The target is the bacillithiol system redox-active protein YtxJ from Jeotgalibacillus: MEKISSVEAFNQVLQNEKDFFILKHSLTCPISSAAYQACKSFADHSTAKVVYVPIQEARETSTHIAEAFNTRHESPQIFHVKDGEPVWNTSHSRITEKALKEASTK

The starting binder is an antibody Fv: VH: QVQLVQSGAEVKKPGSSVKVSCKASGYTFTDFYISWVRQAPGQGLEYLGIIDIEELGTNYNEKFKGRVTITADKSTSTAYMELSSLRSEDTAVYYCARESDDPEVPEEERAVWGQGTMVTVSS VL: DVVMTQSPLSLPVTLGQPASISCRSSQSLDPFFSSAGLYWFQQRPGQSPRRLIYEGSNRASGVPDRFSGSGSGTDFTLKISRVEAEDVGVYYCMQNVNAQATFGQGTKLEIK

Here is the predicted structure of the unmutated complex.
């Protein structure tokens, strides 16, 4: 999974990718680690583009995503983005490979 | 005042199970996770697992997967940890702790532990 | 599992002298994880553990500034610049960067 650490890098992905998933990832806690592993497994078992933002290292980018997508900050939090627009999101222990697979078919 | 109050000490026989409770007060129970840690006498701390109270999703230390079950009752603001097939090496103080994975939550809100519950396993 | 190894396991210190505790991880907490997942806990005799240092180097609320955390990769250090009588207890490092948090074995700090 590609790491995004700046607002500029986020905007480049938003412009260059028509269909992708982006995880706002906390570097701590088993719930966040489980969400990260679910995203990694989903990326490994599909052709989906999955990127992540480590919140502790990129707080400005994390805040920018909440503003750009007009969606309350949560952690961990995953978005499915199509044509530059968030079409689905979920958070916490709801982030599972099953949920990601279901979201990808819509 | 945010508090986690645990159930009292227990003495158990090998092969039995124990269920420790952790009653939360002073906050919205579903806003935080609850984790469980134990400490054998004269030894270090060992993580058991964590529960997302809102969704009831759990994550367990693989060493204990199959023997540990963590649950919660939202109506009584109480989390539970059950350990089955007890052995003498399970003798320990068991702690619950309030947790969050959101770095925007202030540190002091994430640093609340229960008083501990001594579980003794002896024949 | 990530194994956390502390050194020394026993640390007798004269009052007012500095103390240093080492913690080494079996896997790098870099480059995919920063020191943000490295914590230090203090457990005074007869008490529950309390968090001293979170996210590698930040002091928890109420922790005196004589405590400091540092390090990265696989090597981490807790320093106490001047040991006081109230510092007696056991100190643990913990990593929380994967699905299973793991603790070091503990370092018992005593006044000699």
């Amino acid at each position: 999974m590609e790491k995004i650490s700046s607002v500029e890098a986020f905007n480049q992905v938003l412009q260059n990718e028509k269909d992708f998933f982006i995880l706002k990832h906390s570097l701590t806690c088993p719930i966040s680690s489980a969400a990260y592993q679910a995203c990694k497994s989903f990326a490994d078992h599909s052709t989906a583009k999955v990127v992540y933002v480590p919140i502790q290292e990129a707080r400005e980018t994390s805040t920018h995503i909440a503003e750009a997508f007009n969606t309350r900050h949560e952690s961990p939090q995953i978005f499915h983005v199509k044509d530059g627009e968030p079409v689905w999101n979920t958070s916490h222990s709801r982030i599972t490979e099953k949920a990601l697979k279901e979201a990808s078919t819509k | 005042q945010v508090q986690l109050v645990q159930s009292g000490a227990e003495v158990k026989k090998p092969g039995s199970s124990v269920k420790v409770s952790c009653k939360a007060s002073g906050y919205t129970f579903t806003d935080f996770y609850i984790s469980w840690v134990r400490q054998a006498p004269g030894q270090g701390l060992e993580y058991l697992g964590i529960i997302d109270i809102e969704e009831l999703g759990t994550n367990y230390n693989e060493k204990f997967k199959g023997r540990v079950t963590i649950t919660a009752d939202k109506s009584t603001s109480t989390a539970y940890m059950e350990l089955s097939s007890l052995r003498s090496e399970d003798t320990a103080v068991y702690y619950c702790a309030r947790e969050s994975d959101d770095p925007e939550v202030p540190e002091e809100e994430r640093a609340v532990w229960g008083q501990g519950t001594m579980v003794t396993v002896s024949s | 599992d990530v194994v956390m190894t502390q050194s020394p396991l026993s640390l007798p210190v004269t009052l007012g002298q500095p103390a240093s505790i080492s913690c080494r991880s079996s896997q790098s907490l870099d480059p995919f994880f920063s020191s943000a997942g490295l914590y230090w806990f203090q457990q005074r005799p007869g008490q529950s553990p309390r968090r001293l240092i979170y996210e590698g180097s930040n002091r928890a609320s109420g922790v005196p500034d004589r405590f400091s955390g540092s390090g990265s990769g696989t090597d981490f250090t807790l320093k106490i610049s001047r040991v006081e009588a109230e510092d007696v207890g056991v100190y643990y490092c913990m990593q929380n960067v994967n699905a299973q948090a793991t603790f070091g074995q503990g370092t018992k700090l005593e006044i000699k």

The site centers on a target loop, Ser26 to Cys29, and the helix that follows from Pro30. Around them lie helical Ile55, Gln56 and Arg59, and loops carrying His73 to Pro76 and His92 to Arg94. Binder residues take the prefix H: (heavy chain) or L: (light chain), target residues take none, and numbering runs sequentially along each chain. All structures and outcomes here come from computation, with nothing measured at the bench. The starting design is our first lead.

## Step 1: H:Tyr33

What happens if we change H:tyrosine 33 to tryptophan in CDR-H1? Predicted binding is far weaker, so the lead stands. The tyrosine rests against Cys29 and Ile31 and hydrogen bonds to His92. The larger ring may not fit there, but the mutant cannot be placed reliably on the target, so its contacts are unknown.

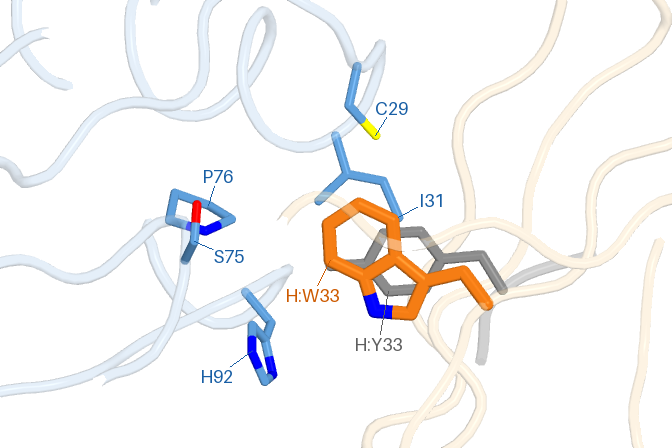
H:tyrosine 33 to tryptophan, with the old side chain gray, the new one orange, and target residues including Cys29, Ile31 and His92 blue. Only one of the repeated predictions is pictured each time, with dashes for its possible hydrogen bonds; the text goes by what most predictions agree on, which may be fewer bonds.

## Step 2: L:Asn96

How does L:asparagine 96 to serine fare in CDR-L3? Predicted binding is about the same, and the mutation is not kept. Asparagine hydrogen bonds to the Cys29 backbone through both its main chain and its side chain. Serine instead touches Thr28 and bonds to that backbone, while H:Asp101 loses its bond to Ser32. The exchange appears roughly even.

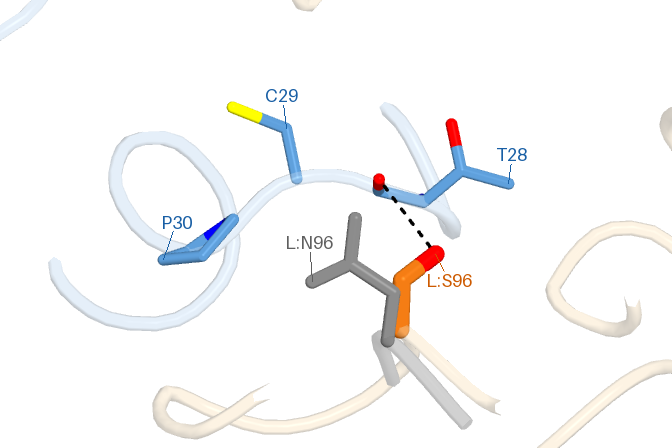
L:asparagine 96 to serine, beside Thr28, Cys29 and Pro30.

## Step 3: L:Ser34 and L:Tyr39

What about two CDR-L1 mutations together, L:serine 34 to histidine and L:tyrosine 39 to phenylalanine? The predicted effect is neutral, and neither carries forward. The serine only grazes Glu57 and the tyrosine leans on Thr28, whereas neither replacement holds a steady contact. L:Asn96 loses its main-chain bond to Cys29, and H:Asp101 rearranges its contacts with Ser26, Ser32 and Ser75, perhaps compensating.

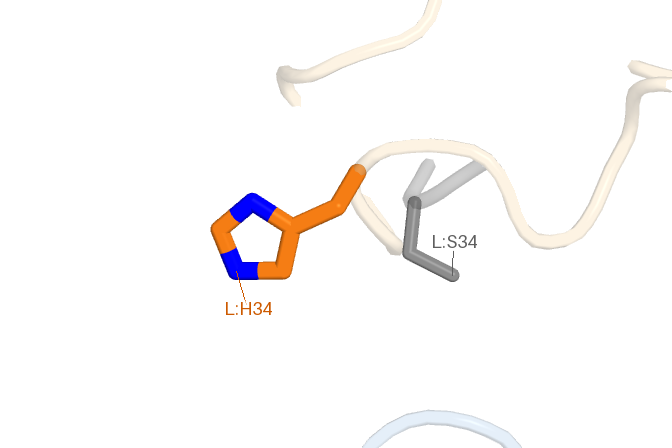
L:serine 34 to histidine, with the old binder laid onto the new pose and no target residue near enough to draw.

## Step 4: L:Asn96

What would you expect from L:asparagine 96 to tyrosine? This design is predicted to bind more tightly and becomes the current lead. The main-chain hydrogen bond with Cys29 survives, and the side-chain bond gives way to packing against Thr28, Cys29 and Pro30. Aromatic rings sit well against proline, so covering this junction of loop and helix plausibly earns more than the lost bond.

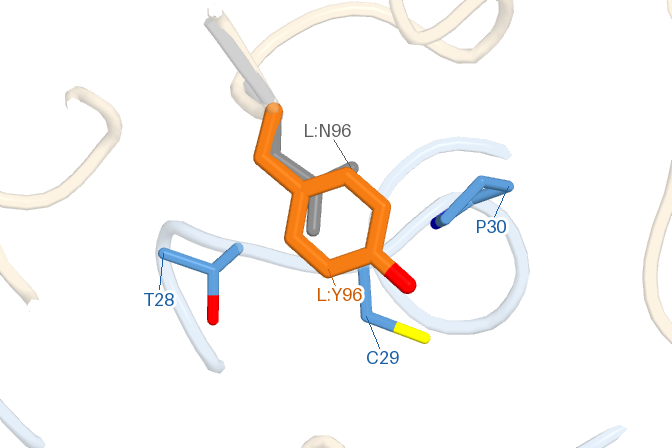
L:asparagine 96 to tyrosine, with Thr28, Cys29 and Pro30.

## Step 5: L:Tyr96

And if we enlarge that ring, changing L:tyrosine 96 to tryptophan? The modelled interface deteriorates, so tyrosine stays. Tryptophan preserves the main-chain bond and still covers Cys29 and Pro30, but no longer Thr28. A salt bridge gained between H:Glu54 and Arg94 does not make up the difference. The ring's shape seems to count for more than its area.

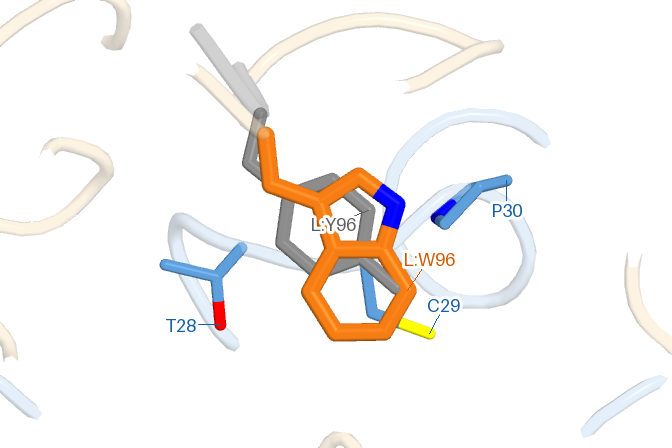
L:tyrosine 96 to tryptophan, near Thr28, Cys29 and Pro30.

## Step 6: L:Tyr96

How does a flexible side chain do, with L:tyrosine 96 to glutamine? It is predicted to bind more weakly and is set aside. Glutamine reaches Thr28, Cys29 and Pro30 as tyrosine does, but the main-chain bond with Cys29 disappears, even as H:Asp101 adds contacts elsewhere. A reasonable inference is that this position works best with broad packing and that bond together.

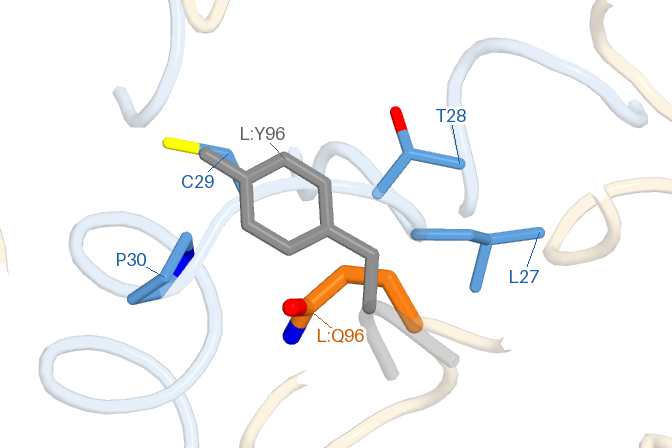
L:tyrosine 96 to glutamine, alongside Leu27, Thr28, Cys29 and Pro30.

## Step 7: H:Tyr33

What does H:tyrosine 33 to histidine do? The predicted effect is negative, leaving the current lead in place. Histidine retains the contact with Ile31 but loses Cys29 and the hydrogen bond to His92. Since a smaller, more polar ring and the bulkier tryptophan both fall short, tyrosine probably matches the available space.

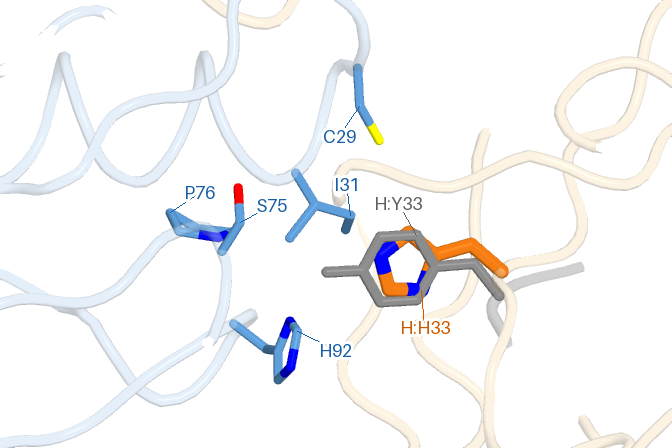
H:tyrosine 33 to histidine, with neighbors including Cys29, Ile31 and His92.

## Step 8: H:Glu55

What follows from reversing a charge in CDR-H2, H:glutamate 55 to arginine? Predicted binding hardly changes, and glutamate is retained. Glutamate forms a salt bridge with Arg94. Arginine pairs with Glu74 instead and lies against His92 and Arg94, while the H:Gly57 backbone gains a bond to Ser93. The target offers both charges here, and the new contacts may offset the repulsion from Arg94.

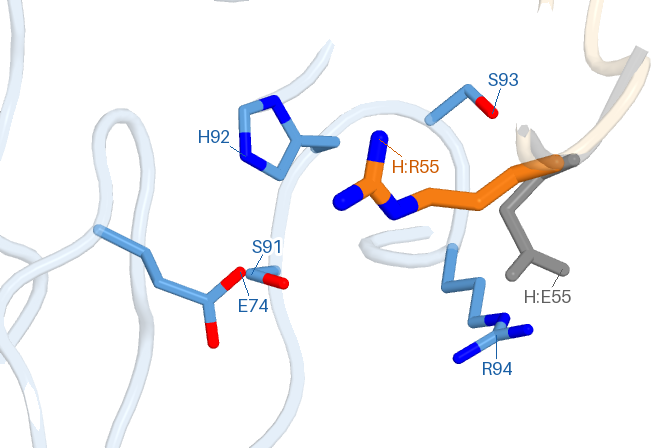
H:glutamate 55 to arginine, among Glu74, His92, Ser93 and Arg94.

## Step 9: H:Ala111

Where does H:alanine 111 to asparagine, in CDR-H3, take us? It brings a predicted gain and joins the current lead. Neither residue makes lasting contact with the target, so direct contacts do not explain the result. Elsewhere H:Asp101 gains packing and a side-chain hydrogen bond with Ser75, while H:Tyr33 loses its bond to His92. An indirect adjustment of the loop is one possibility.

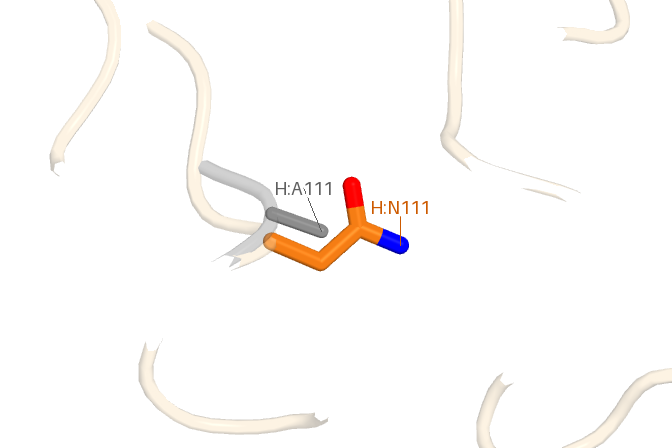
H:alanine 111 to asparagine, with no target residue close enough to show.

## Step 10: L:Asn98

What if we remove a CDR-L3 side chain, changing L:asparagine 98 to glycine? The modelled interface is about as good as before, and the current lead is unchanged. Asparagine just brushes Ser33, and glycine is similarly glancing against Pro30 and Ser33. This side chain appears to contribute little.

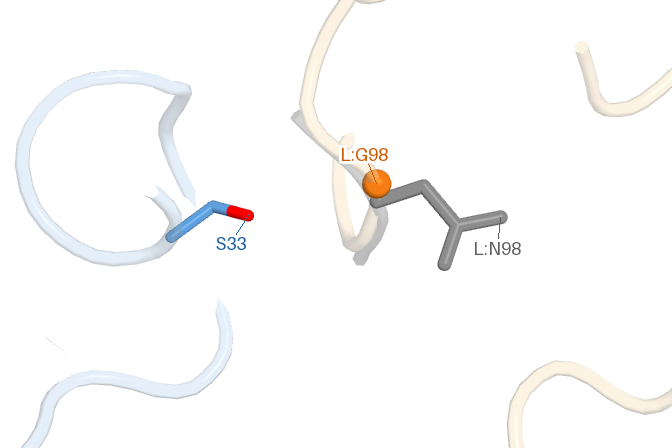
L:asparagine 98 to glycine, next to Ser33.

## Step 11: L:Tyr96

With H:Asn111 now present, what comes of returning L:tyrosine 96 to asparagine? The predicted loss is large, and tyrosine remains. Asparagine keeps the main-chain bond with Cys29 and touches Thr28, but gives up packing against Cys29 and Pro30. H:Asp101 also loses the Ser75 contacts gained in step 9. The main-chain bond alone seems insufficient to replace the ring.

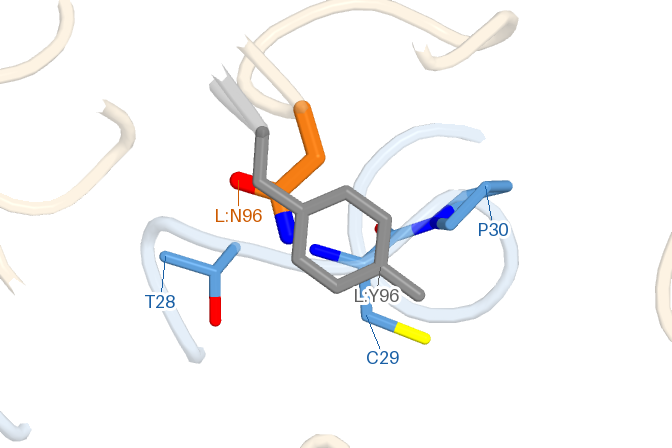
L:tyrosine 96 to asparagine, beside Thr28, Cys29 and Pro30.

## Step 12: H:Asp52 and H:Pro103

How do H:aspartate 52 to histidine and H:proline 103 to histidine fare together? The pair is predicted to bind far more weakly and is dropped. In the current lead, the CDR-H2 aspartate hydrogen bonds to the side chain and backbone of Ser93, and the CDR-H3 proline nestles against Ile55 and Gln56. No trustworthy arrangement emerges for the mutant complex. Either histidine might crowd its site, but we cannot separate their effects.

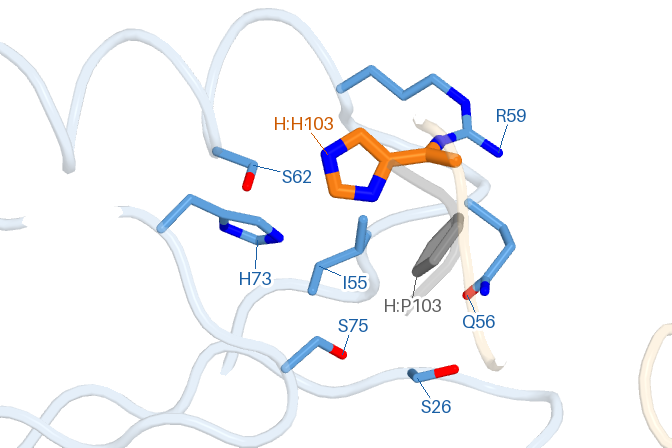
H:proline 103 to histidine, with surrounding residues including Ile55, Gln56 and Arg59.

## Step 13: H:Pro103

What about H:proline 103 to phenylalanine alone? The modelled interface deteriorates sharply, so proline stays. Phenylalanine still meets Ile55 but exchanges Gln56 for Arg59. Nearby, H:Asp101 loses its backbone bond to Ser26, its packing against Ser32 and its bond to Ser75, though its side chain now bonds to Ser26. Compact, rigid proline may hold CDR-H3 in a shape that larger rings disturb.

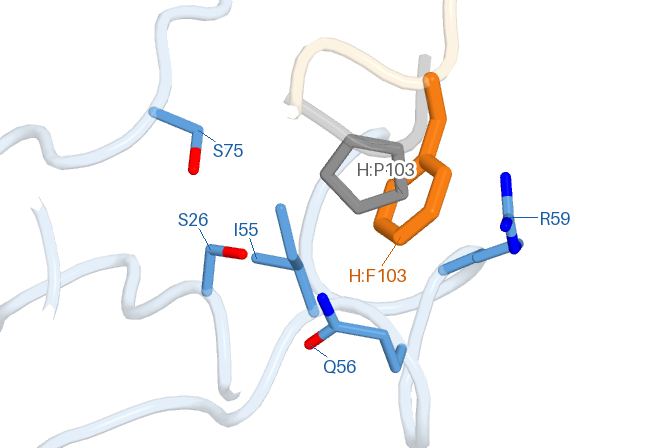
H:proline 103 to phenylalanine, near Ser26, Ile55, Gln56 and Arg59.

## Step 14: H:Asp102

What is the effect of turning an acid into an amide, H:aspartate 102 to asparagine? Predicted binding is much weaker, and the mutation is discarded. This CDR-H3 aspartate hydrogen bonds to His73 and fits against both His73 and Ser75. Asparagine only skims Thr28 and Ser75, and neighboring H:Asp101 loses its side-chain bond to Ser75. As the two residues are nearly the same size, the carboxylate's pairing with histidine is probably what matters.

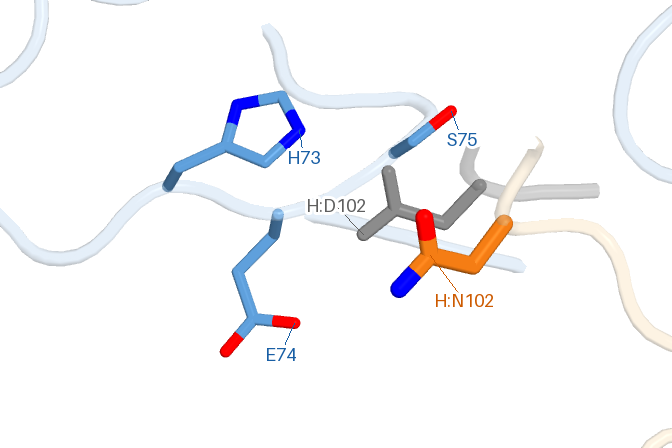
H:aspartate 102 to asparagine, with His73, Glu74 and Ser75.

## Step 15: L:Phe33 and L:Tyr96

What happens when L:phenylalanine 33 to leucine accompanies L:tyrosine 96 to asparagine? The predicted effect is strongly negative, and neither is kept. In CDR-L1, phenylalanine has no steady contact and leucine scarcely reaches Glu57. Asparagine replaces tyrosine's hold on Thr28, Cys29 and Pro30 with a backbone bond to Ser33. Step 11 shows that the asparagine alone can produce a large predicted loss, and leucine does not rescue it.

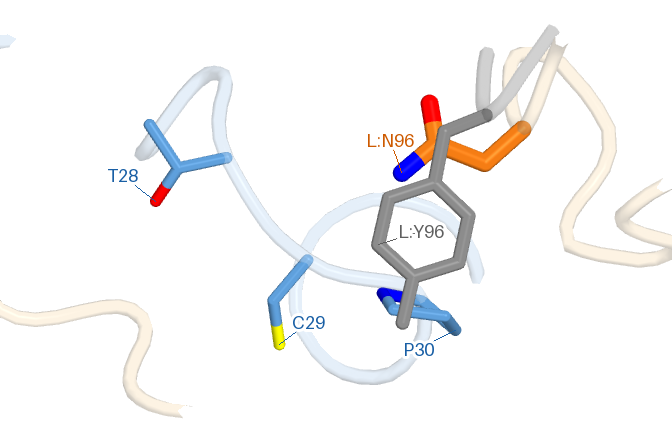
L:tyrosine 96 to asparagine near Thr28, Cys29 and Pro30, with the old binder laid onto the new pose.

## Step 16: H:Asp102

How would you judge H:aspartate 102 to threonine? It gives a predicted loss, so aspartate remains. Threonine lacks the hydrogen bond to His73 and makes only faint contact with Thr28, Ser75 and His92. H:Asp101 loses contacts with Ser26, Cys29 and Ser32, although H:Tyr33, H:Ile50 and H:Ser100 gain others. Both neutral replacements let go of His73, which again suggests a role for the carboxylate.

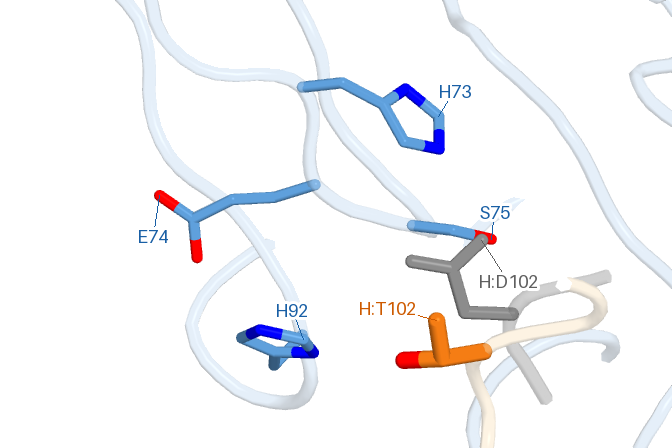
H:aspartate 102 to threonine, alongside His73, Glu74, Ser75 and His92.

## Step 17: H:Gly57 and L:Phe32

What do we get from H:glycine 57 to serine with L:phenylalanine 32 to asparagine? The modelled interface improves, and both enter the current lead. In CDR-H2, glycine lightly touches Ile31 and Ser93, and serine only Ser93. In CDR-L1, phenylalanine's packing against Leu27 gives way to slight contact with Tyr36 and Tyr52.

Elsewhere, the L:Tyr96 backbone gains a hydrogen bond to Thr28 and L:Ala99 settles against Pro30, while L:Tyr39 stops packing against Thr28. The benefit may therefore be indirect, and neither mutation can be credited alone.

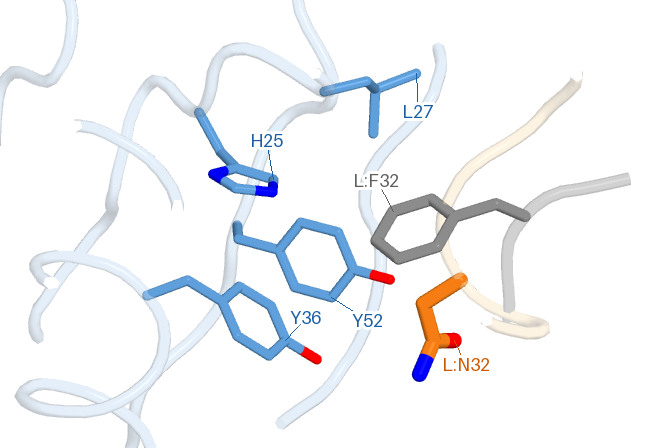
L:phenylalanine 32 to asparagine, with His25, Leu27, Tyr36 and Tyr52.

## What this target favors

The best design carries H:glycine 57 to serine, H:alanine 111 to asparagine, L:phenylalanine 32 to asparagine and L:asparagine 96 to tyrosine. It is predicted to bind far more tightly than the start, and its interface is modelled with confidence.

Its sequence is: VH: QVQLVQSGAEVKKPGSSVKVSCKASGYTFTDFYISWVRQAPGQGLEYLGIIDIEELSTNYNEKFKGRVTITADKSTSTAYMELSSLRSEDTAVYYCARESDDPEVPEEERNVWGQGTMVTVSS VL: DVVMTQSPLSLPVTLGQPASISCRSSQSLDPNFSSAGLYWFQQRPGQSPRRLIYEGSNRASGVPDRFSGSGSGTDFTLKISRVEAEDVGVYYCMQYVNAQATFGQGTKLEIK

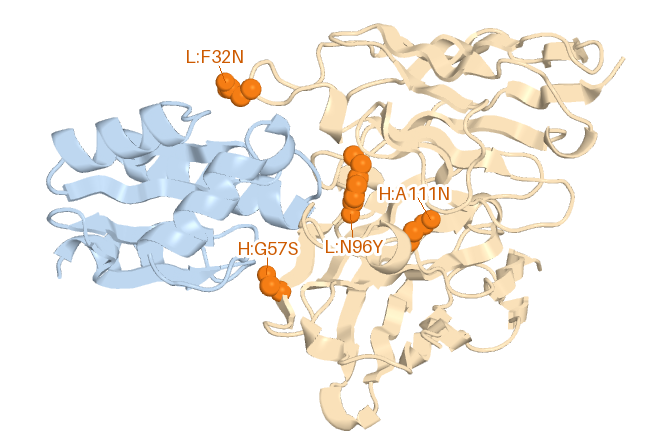
The whole final complex, with the target pale blue, the binder pale orange, and side chains that differ from the start as orange spheres.

At the center of the site, the predictions favor tyrosines. L:Tyr96 covers Cys29 and Pro30 while its backbone bonds to Thr28 and Cys29, and H:Tyr33 lies against Cys29 and Ile31. In CDR-H3 they favor aspartate at H:102, facing His73, and proline at H:103, against Ile55 and Gln56. They also favor H:Asn111 and the pair H:Ser57 and L:Asn32, despite little or no direct contact.

H:Asp101 bonds to Ser26, Ser32 and Ser75, H:Asp52 bonds to Ser93, H:Glu104 pairs with Arg59, and H:Tyr47, H:Ile50 and H:Asn59 surround Pro30, though none of these is tested alone. Either glutamate or arginine serves at H:55, and L:98 tolerates glycine.

The predictions argue against resizing the ring at H:33, replacing tyrosine at L:96 with an amide or tryptophan, neutralizing H:102, or putting a bulky ring at H:103.